Side-chain changes in a nanobody against an ArsR/SmtB transcription factor

Our target is an ArsR/SmtB family transcription factor from Bacillus, with this sequence: MDELKKEAALLRVLAHPVRLRLLHVLIQSRQCTVTELFHILEVPKSTISQHLTILKSLDVVCSRRKGAEKLYQVHNKTVNRIIQILL

Our starting binder is this nanobody, numbered sequentially along the chain: QVQLVESGGGSVQAGGSLRLSCAASGNTRILNAFGWFRQAPGKEREGVAALIKVTNYKYYADSVKGRFTVSLDNAKNTVYLQMNSLKPEDTALYYCAAASRWSFDELLDVEGYDYWGQGTQVTVSA

Predicted complex (target, then binder):
């Protein structure tokens, strides 16, 4: 059975330095927009947006609209714990 | 659990400099953002400078940009505020604040912080 397929997918999505940097900031914040992440990380907005789309597709992060912008936060409790262990 | 103790306040003439320190003790591992606030007599407490620990991101009120610098010595759990080119309007009681979780839009807001020091007085004479 594919009972570990979801867990393996989560580990694969974490195996990227930009996604790890995004998650490291997000778990310590209450919420962030792409613009705020751009200021904090100095990574291009298009790159941030692409990686957040990947993370959202696996329910690692969630978003809600605030005016013209989206607010992101870490949704997955397992990912939260993994990132806290790694730093 | 977390204690913040400010020091380094005093009196200085306009154009002078002071360096404030904020020593954090207790469960400091949970602290992820730091702020400096000030309160002049008869006014609301206002944010002056903030620092996000994970990226060392620094944010300043417009009134102090280019004159004040916030920094963190992580080994000492001590946050500093270097205040240069001081003006009489900088006269206030200065507070250190810290938060376990931060919001970017609340970095200079009192509501964004969980822990507070008792303050250190800065007086700038003309």
């Amino acid at each position: 059975m594919d009972e570990l397929k979801k867990e393996a997918a989560l580990l694969r999505v974490l195996a990227h330095p930009v996604r790890l940097r995004l998650l490291h900031v997000l778990i310590q914040s209450r919420q962030c927009t792409v613009t705020e992440l751009f200021h904090i990380l100095e990574v291009p907005k298009s790159t941030i947006s692409q990686h957040l789309t990947i993370l959202k597709s696996l329910d690692v992060v969630c978003s809600r609209r605030k005016g013209a912008e989206k607010l992101y936060q870490v949704h997955n409790k397992t990912v939260n714990r993994i990132i806290q262990i790694l730093l | 659990q977390v204690q913040l103790v400010e020091s380094g306040g005093g009196s200085v003439q306009a154009g002078g400099s002071l360096r404030l320190s904020c020593a954090a003790s207790g469960n400091t591992r949970i602290l992820n953002a730091f702020g400096w606030f000030r309160q002049a007599p008869g006014k609301e407490r206002e944010g002056v400078a903030a620092l996000i620990k994970v990226t060392n991101y620094k944010y300043y009120a417009d009134s102090v940009k280019g004159r004040f610098t916030v920094s963190l010595d992580n080994a000492k759990n001590t946050v500093y505020l270097q205040m240069n080119s001081l003006k009489p309007e900088d006269t206030a009681l200065y507070y250190c604040a810290a938060a376990s979780r931060w919001s970017f839009d609340e970095l200079l807001d009192v509501e964004g912080y969980d822990y507070w020091g008792q303050g250190t007085q800065v007086t700038v004479s003309a």

Every structure and every effect on binding here is a computed estimate, untested by experiment.

We begin with three edits to the binder: Val54 to Gln, Tyr57 to Asn and Ser100 to Tyr. In CDR2, Val54 rests against the target's His24 and Gln28, and Tyr57 against His39 and Ile40, while Ser100 in CDR3 only grazes Gln28. This form of the binder is predicted to grip the target far less tightly. It has no dependable pose, so we cannot read its contacts. Two packing side chains have given way to polar amides, which may be the trouble, though the bulkier residue at 100 could also contribute.

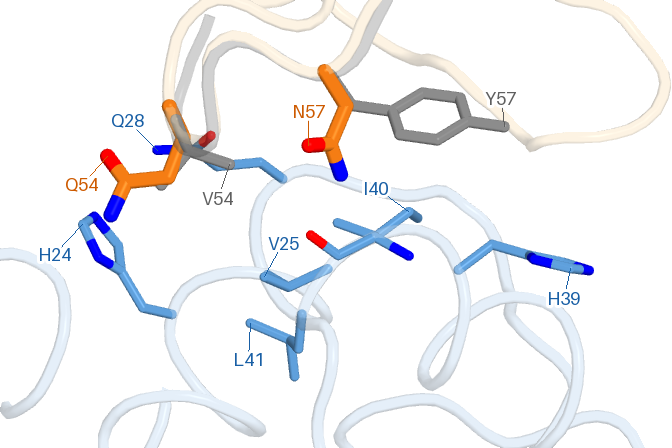
Val54 to Gln and Tyr57 to Asn, overlaid on the earlier pose near His24, Gln28, His39 and Ile40, with old side chains gray, new ones orange and target residues blue. Here and below, any dashes link polar atoms that lie close in one sampled model; a bond that most other predictions lack is treated as absent in the text.

Back on the starting design, we take Thr55 to Tyr, Arg101 to Ile and Phe104 to Tyr. Thr55 touches the target's Ile40. Arg101 hydrogen-bonds to the backbone of Ser29 and, through its own backbone, to Arg30. Phe104 lies against Glu36, His39 and Ile40. What these edits produce, in the model, is tighter binding, and this mutant becomes the running best.

Tyr55 now reaches Arg21, Val25 and Leu41, a largely nonpolar helical surface well suited to a ring. Ile101 nestles against Gln28, Ser29 and Arg30, removing a positive charge from beside a target arginine. Tyr104 keeps the same neighbors. Broader packing and less repulsion are plausible reasons, but we cannot credit any single edit.

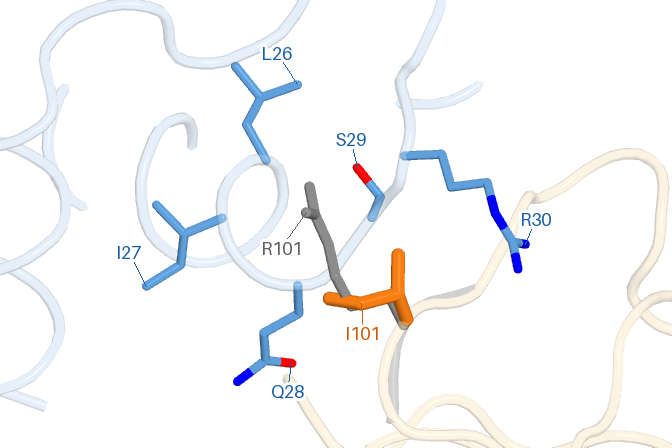
Arg101 to Ile beside the target's Gln28, Ser29 and Arg30.

Next comes Ser103 to Asp, in CDR3, where the serine hydrogen-bonds to the target's Arg30. The predicted effect on the target is a probable impairment, and a large one. You might expect aspartate to form a salt bridge with that arginine, but no reliable complex emerges. The contacts do not explain this; perhaps the loop cannot accommodate a carboxylate here.

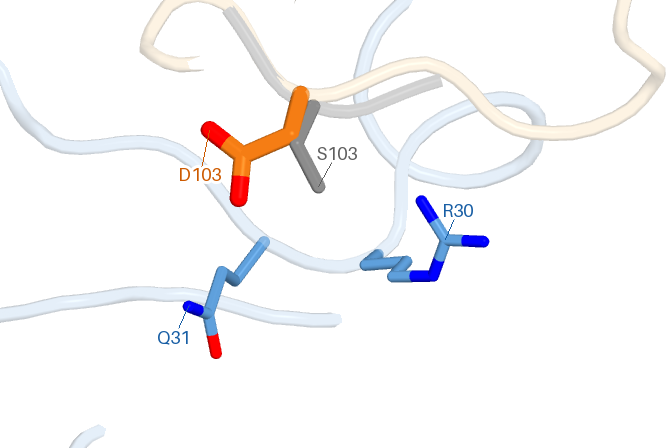
Ser103 to Asp, placed on the earlier pose by the target's Arg30 and Gln31.

Now Val54 to Thr. In the running best, this valine sits against His24 and Val25 on a target helix. The edit makes predicted binding weaker. Threonine keeps His24 and gains a hydrogen bond to Gln28, but loses Val25. The two side chains have nearly the same shape, with a hydroxyl replacing a methyl, so I infer that nonpolar contact is worth more here than the new bond.

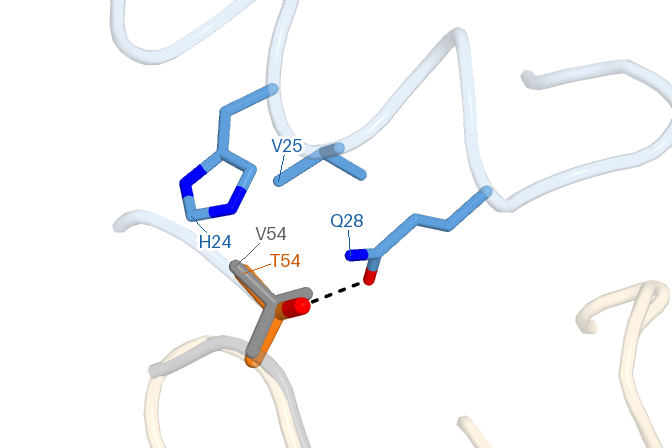
Val54 to Thr with the target's His24, Val25 and Gln28.

The next mutant combines Tyr55 to Leu, Ile101 to Trp and Ser103 to Gln. Tyr55 covers the target's Arg21, Val25 and Leu41, Ile101 follows the stretch from Gln28 to Arg30, and Ser103 bonds to Arg30. This variant is computed to be a much weaker binder than the running best, and its placement is uncertain. Leucine may cover less of the helical surface, and the larger residues at 101 and 103 may crowd the target's loop.

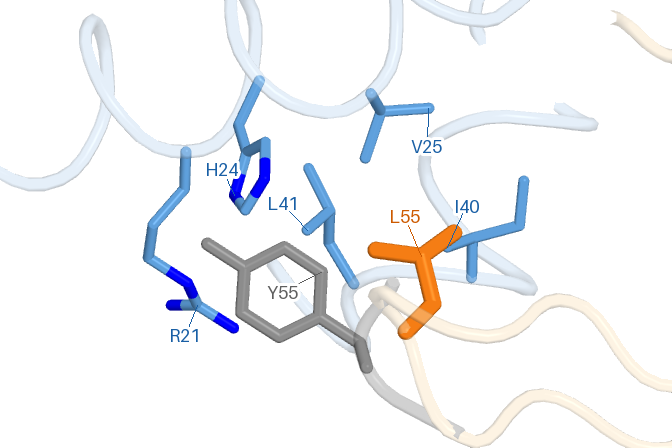
Tyr55 to Leu, superimposed on the earlier pose among the target's Arg21, Val25 and Leu41.

Consider Tyr104 to Arg, which replaces the CDR3 ring lying against the target's Glu36, His39 and Ile40. Relative to the running best, predicted affinity is sharply lowered, and the model finds no convincing pose. Arginine could in principle pair with Glu36, but a flexible, charged chain is probably a poor substitute for a ring of this size against histidine and isoleucine.

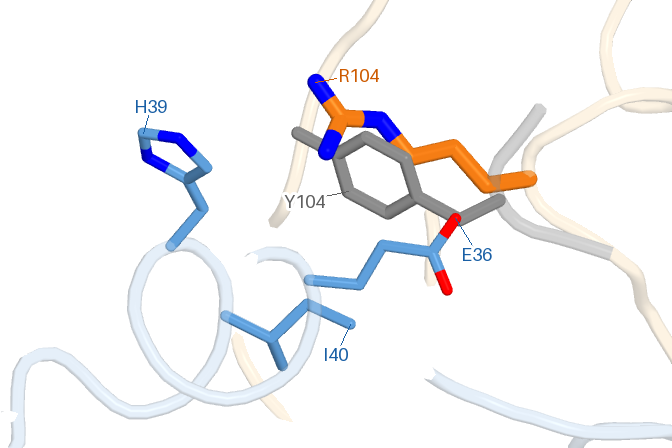
Tyr104 to Arg beside the target's Glu36, His39 and Ile40.

Staying in CDR3, we take Ile101 to Gln, Trp102 to Phe and Tyr104 to Phe. We have met the partners of 101 and 104. Trp102 settles among the target's Val25, Gln28, Ser29, Cys32 and Ile40. Its backbone pairs with those of Gln28 and Arg30, and its side chain hydrogen-bonds to the Gln28 backbone. This form is expected to hold the target far less tightly, and no clear pose remains. Phenylalanine is smaller than tryptophan and lacks its ring NH, so I suspect position 102, although the other edits cloud that reading.

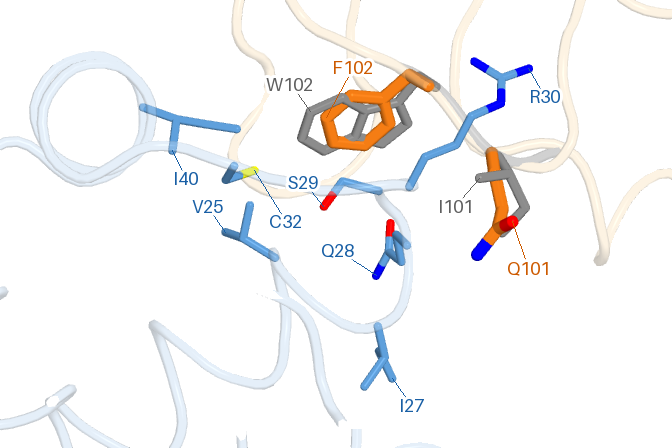
Trp102 to Phe and Ile101 to Gln with the target's Val25, Gln28, Ser29, Arg30, Cys32 and Ile40.

Here we have Ile52 to Val, Tyr55 to Arg and Ile101 to Leu. Ile52, in CDR2, touches the target's Ile40, Tyr55 leans on Arg21, Val25 and Leu41, and Ile101 on Gln28 through Arg30. What these edits yield is much weaker predicted binding, without a trustworthy structure. Two of them are chemically mild, whereas arginine at 55 would bring positive charge toward Arg21 and a nonpolar patch. That makes it the likeliest cause, though it is not tested alone.

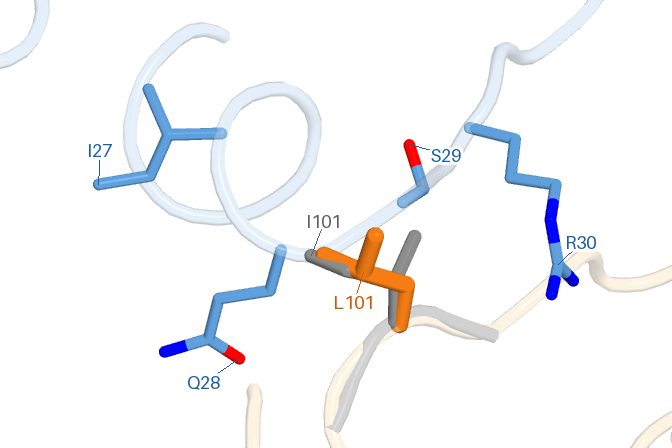
Ile101 to Leu, laid onto the earlier pose next to the target's Gln28, Ser29 and Arg30.

We turn to Asn32 to Thr, Tyr55 to Phe and Trp102 to Tyr. Asn32, in CDR1, rests on the target's Gln28, Tyr55 on the patch around Val25, and Trp102 between Val25, Cys32 and Ile40. The modeled verdict on these edits is a probable severe impairment, with no settled way of docking. Both rings stay aromatic, so aromatic character alone does not seem sufficient. The shape of the indole, the tyrosine hydroxyl or the asparagine could each matter.

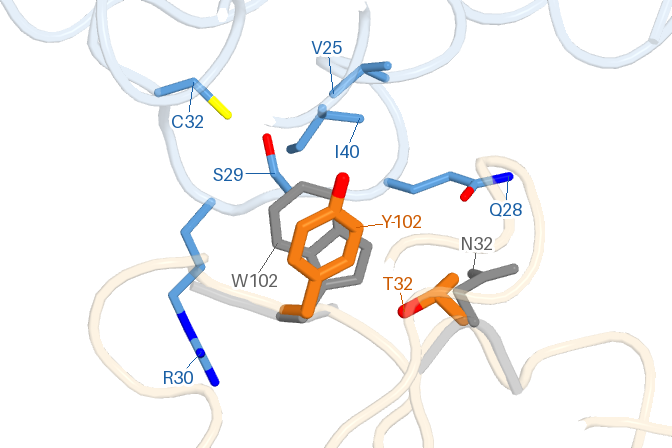
Trp102 to Tyr and Asn32 to Thr, set on the earlier pose with the target's Val25, Gln28, Cys32 and Ile40.

Now Asp105 to Ser, in CDR3. This aspartate forms a salt bridge with the target's Lys66 in the starting design, but in the running best it merely brushes Glu36. The edit makes computed binding stronger, and we carry it forward in a new running best. Serine has just as little contact with Glu36, so the likely benefit is the removal of a negative charge near another negative charge.

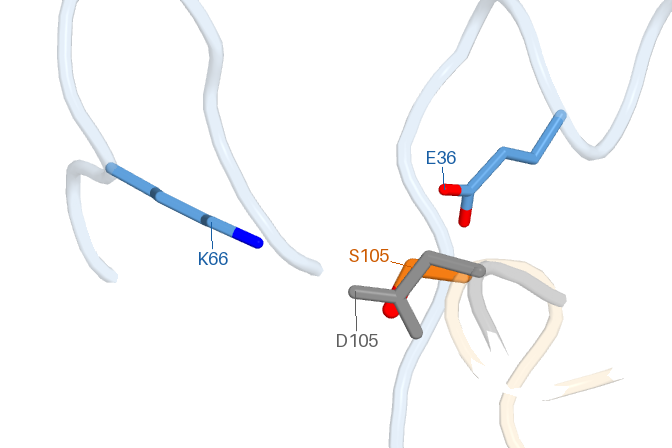
Asp105 to Ser with the target's Glu36 and Lys66.

The following mutant takes Ser100 to Val and Ser105 to Gly. Both serines are peripheral, skimming the target's Gln28 and Glu36 respectively. This variant is predicted to be a weaker binder than the running best. Valine still hardly reaches Gln28, and glycine makes no consistent contact. Such small differences explain little; either edit might instead change the shape or flexibility of CDR3.

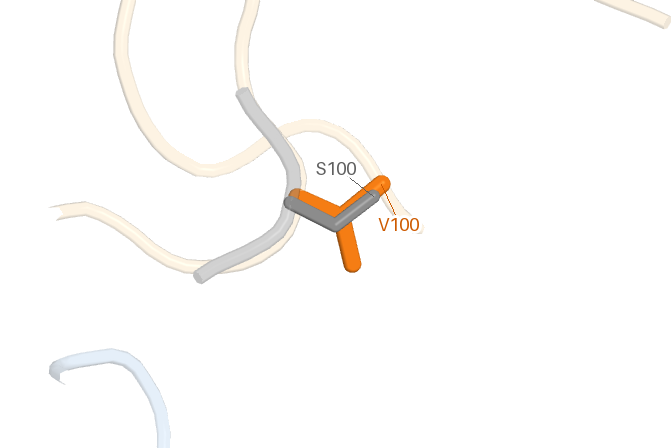
Ser100 to Val, with no target residue near enough to be drawn.

Consider Val54 to Glu, Tyr55 to Val and Tyr57 to Leu. Together, these CDR2 residues span the target's helical face, from Arg21, His24 and Val25 across to His39, Ile40 and Leu41. Against the running best, predicted affinity is greatly lowered, and the binder cannot be placed with confidence. Putting a charge beside Val25 while removing two rings plausibly dismantles much of this loop's packing.

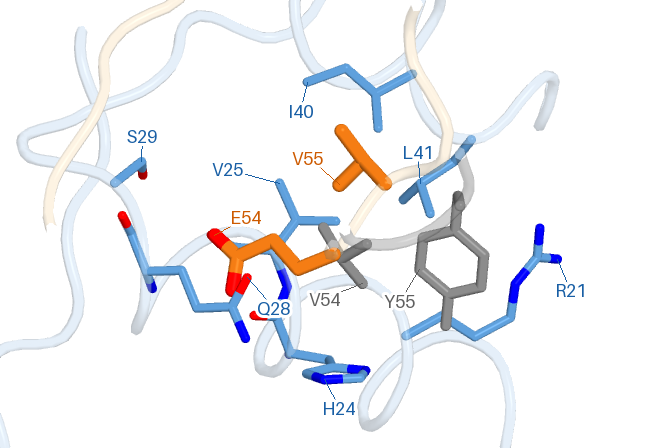
Tyr55 to Val and Val54 to Glu, overlaid on the earlier pose near the target's Arg21, His24, Val25 and Leu41.

Next, Val54, Tyr55 and Ser100 all go to Thr. The first two share the target's Val25, with His24, Arg21 and Leu41 around them, and Ser100 just reaches Gln28. This form of the binder is modeled as gripping far more loosely, with no credible pose. Threonine at 54 is already unfavorable alone, and losing the reach of Tyr55 probably adds to the cost.

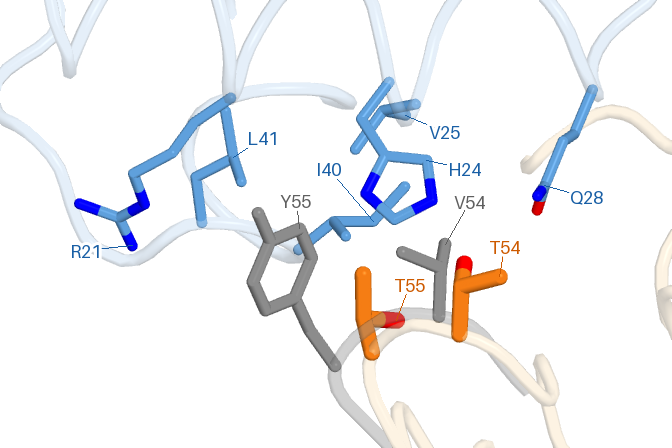
Tyr55 to Thr and Val54 to Thr, placed on the earlier pose by the target's Arg21, His24, Val25 and Leu41.

We come to Asn32 to His, Tyr55 to Trp and Trp102 to Ser. Asn32 and Trp102 both meet the target's Gln28, while Tyr55 and Trp102 both meet Val25. What this combination produces is far weaker predicted binding, and the pose is unresolved. Serine would leave most of the tryptophan's space empty. Every mutant replacing Trp102 has fared badly, though each carries other edits too.

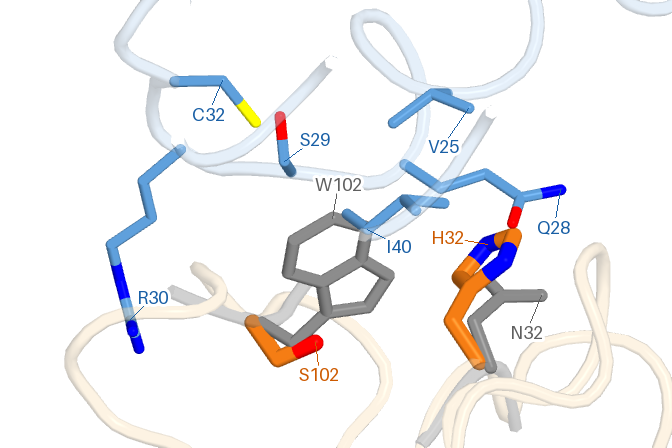
Trp102 to Ser and Asn32 to His, superimposed on the earlier pose with the target's Val25, Gln28, Cys32 and Ile40.

Now Tyr104 to Trp, again at the ring facing the target's Glu36, His39 and Ile40. In the model, this edit is a probable impairment, and a substantial one. Tryptophan touches the very same residues, so the contacts offer no explanation. Since phenylalanine and tyrosine both sit here in viable models, the site may simply prefer a single ring.

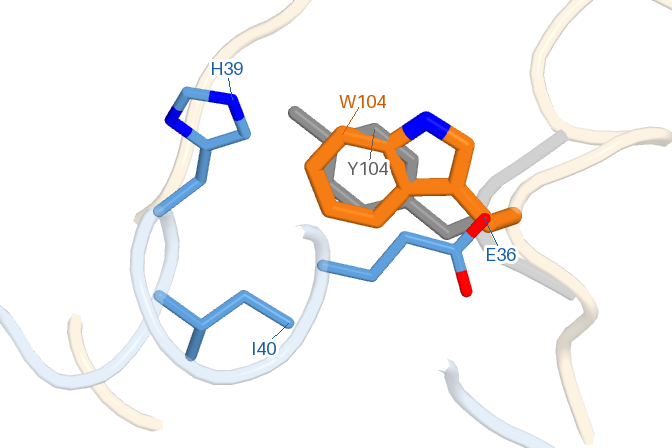
Tyr104 to Trp against the target's Glu36, His39 and Ile40.

Then we take Ile52 to Leu and Ser103 to Thr. Ile52 presses on the target's Ile40, and Ser103 by now only skims Arg30. These edits make predicted binding stronger, and the mutant becomes the running best. Leu52 stays on Ile40, and Thr103 remains at the fringe of Arg30. With the partners unchanged, a subtly better fit is possible, but we cannot say which edit supplies it.

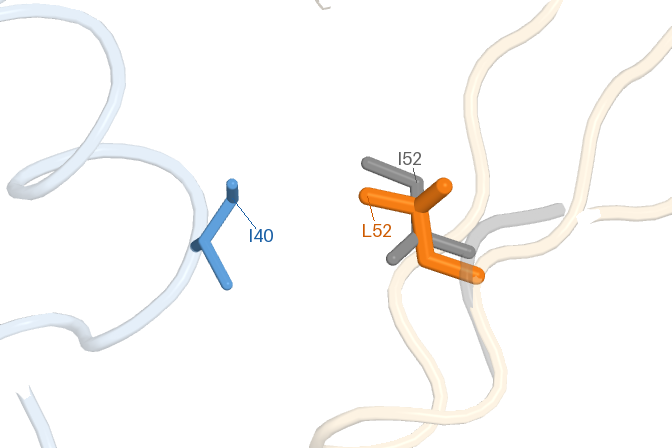
Ile52 to Leu beside the target's Ile40.

That mutant is our best overall, carrying Leu52, Tyr55, Ile101, Thr103, Tyr104 and Ser105. It is predicted to bind far better than the starting design, through a confidently modeled interface in which Tyr55 also hydrogen-bonds to the target's His24.

Here is its sequence: QVQLVESGGGSVQAGGSLRLSCAASGNTRILNAFGWFRQAPGKEREGVAALLKVYNYKYYADSVKGRFTVSLDNAKNTVYLQMNSLKPEDTALYYCAAASIWTYSELLDVEGYDYWGQGTQVTVSA

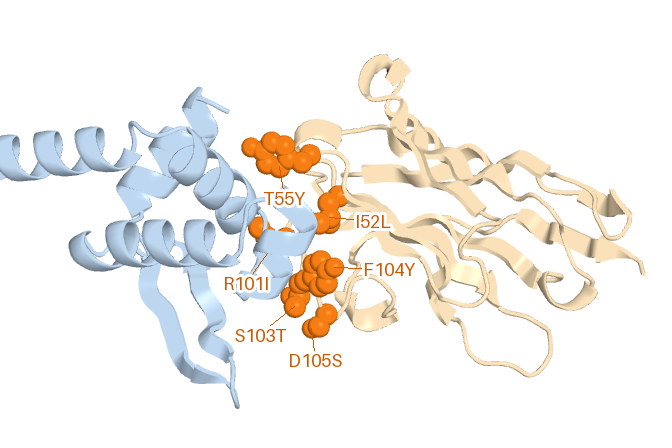
The final complex, with the target pale blue, the binder pale orange and side chains that differ from the start as orange spheres.

So what does this target want? The predictions favor keeping the binder's Trp102 at the center, filling the space among the target's Val25, Cys32 and Ile40 and hydrogen-bonding to the backbone at Gln28 and Arg30. Around it, they favor nonpolar and aromatic packing: Val54 and Tyr55 on the Val25 side, and Leu52, Tyr57 and Tyr104 around Ile40. Ile101 follows the target's loop and Asn32 rests on Gln28. At the edges, binder positions 100, 103 and 105 appear to suit small, neutral hydroxyl side chains.

The predictions argue against threonine at 54, aspartate at 103 or 105, and arginine or tryptophan at 104, each examined alone. Less directly, they discourage replacing Trp102 or stripping the rings from CDR2. On this surface, they favor preserving close packing over trading it for a possible hydrogen bond or salt bridge.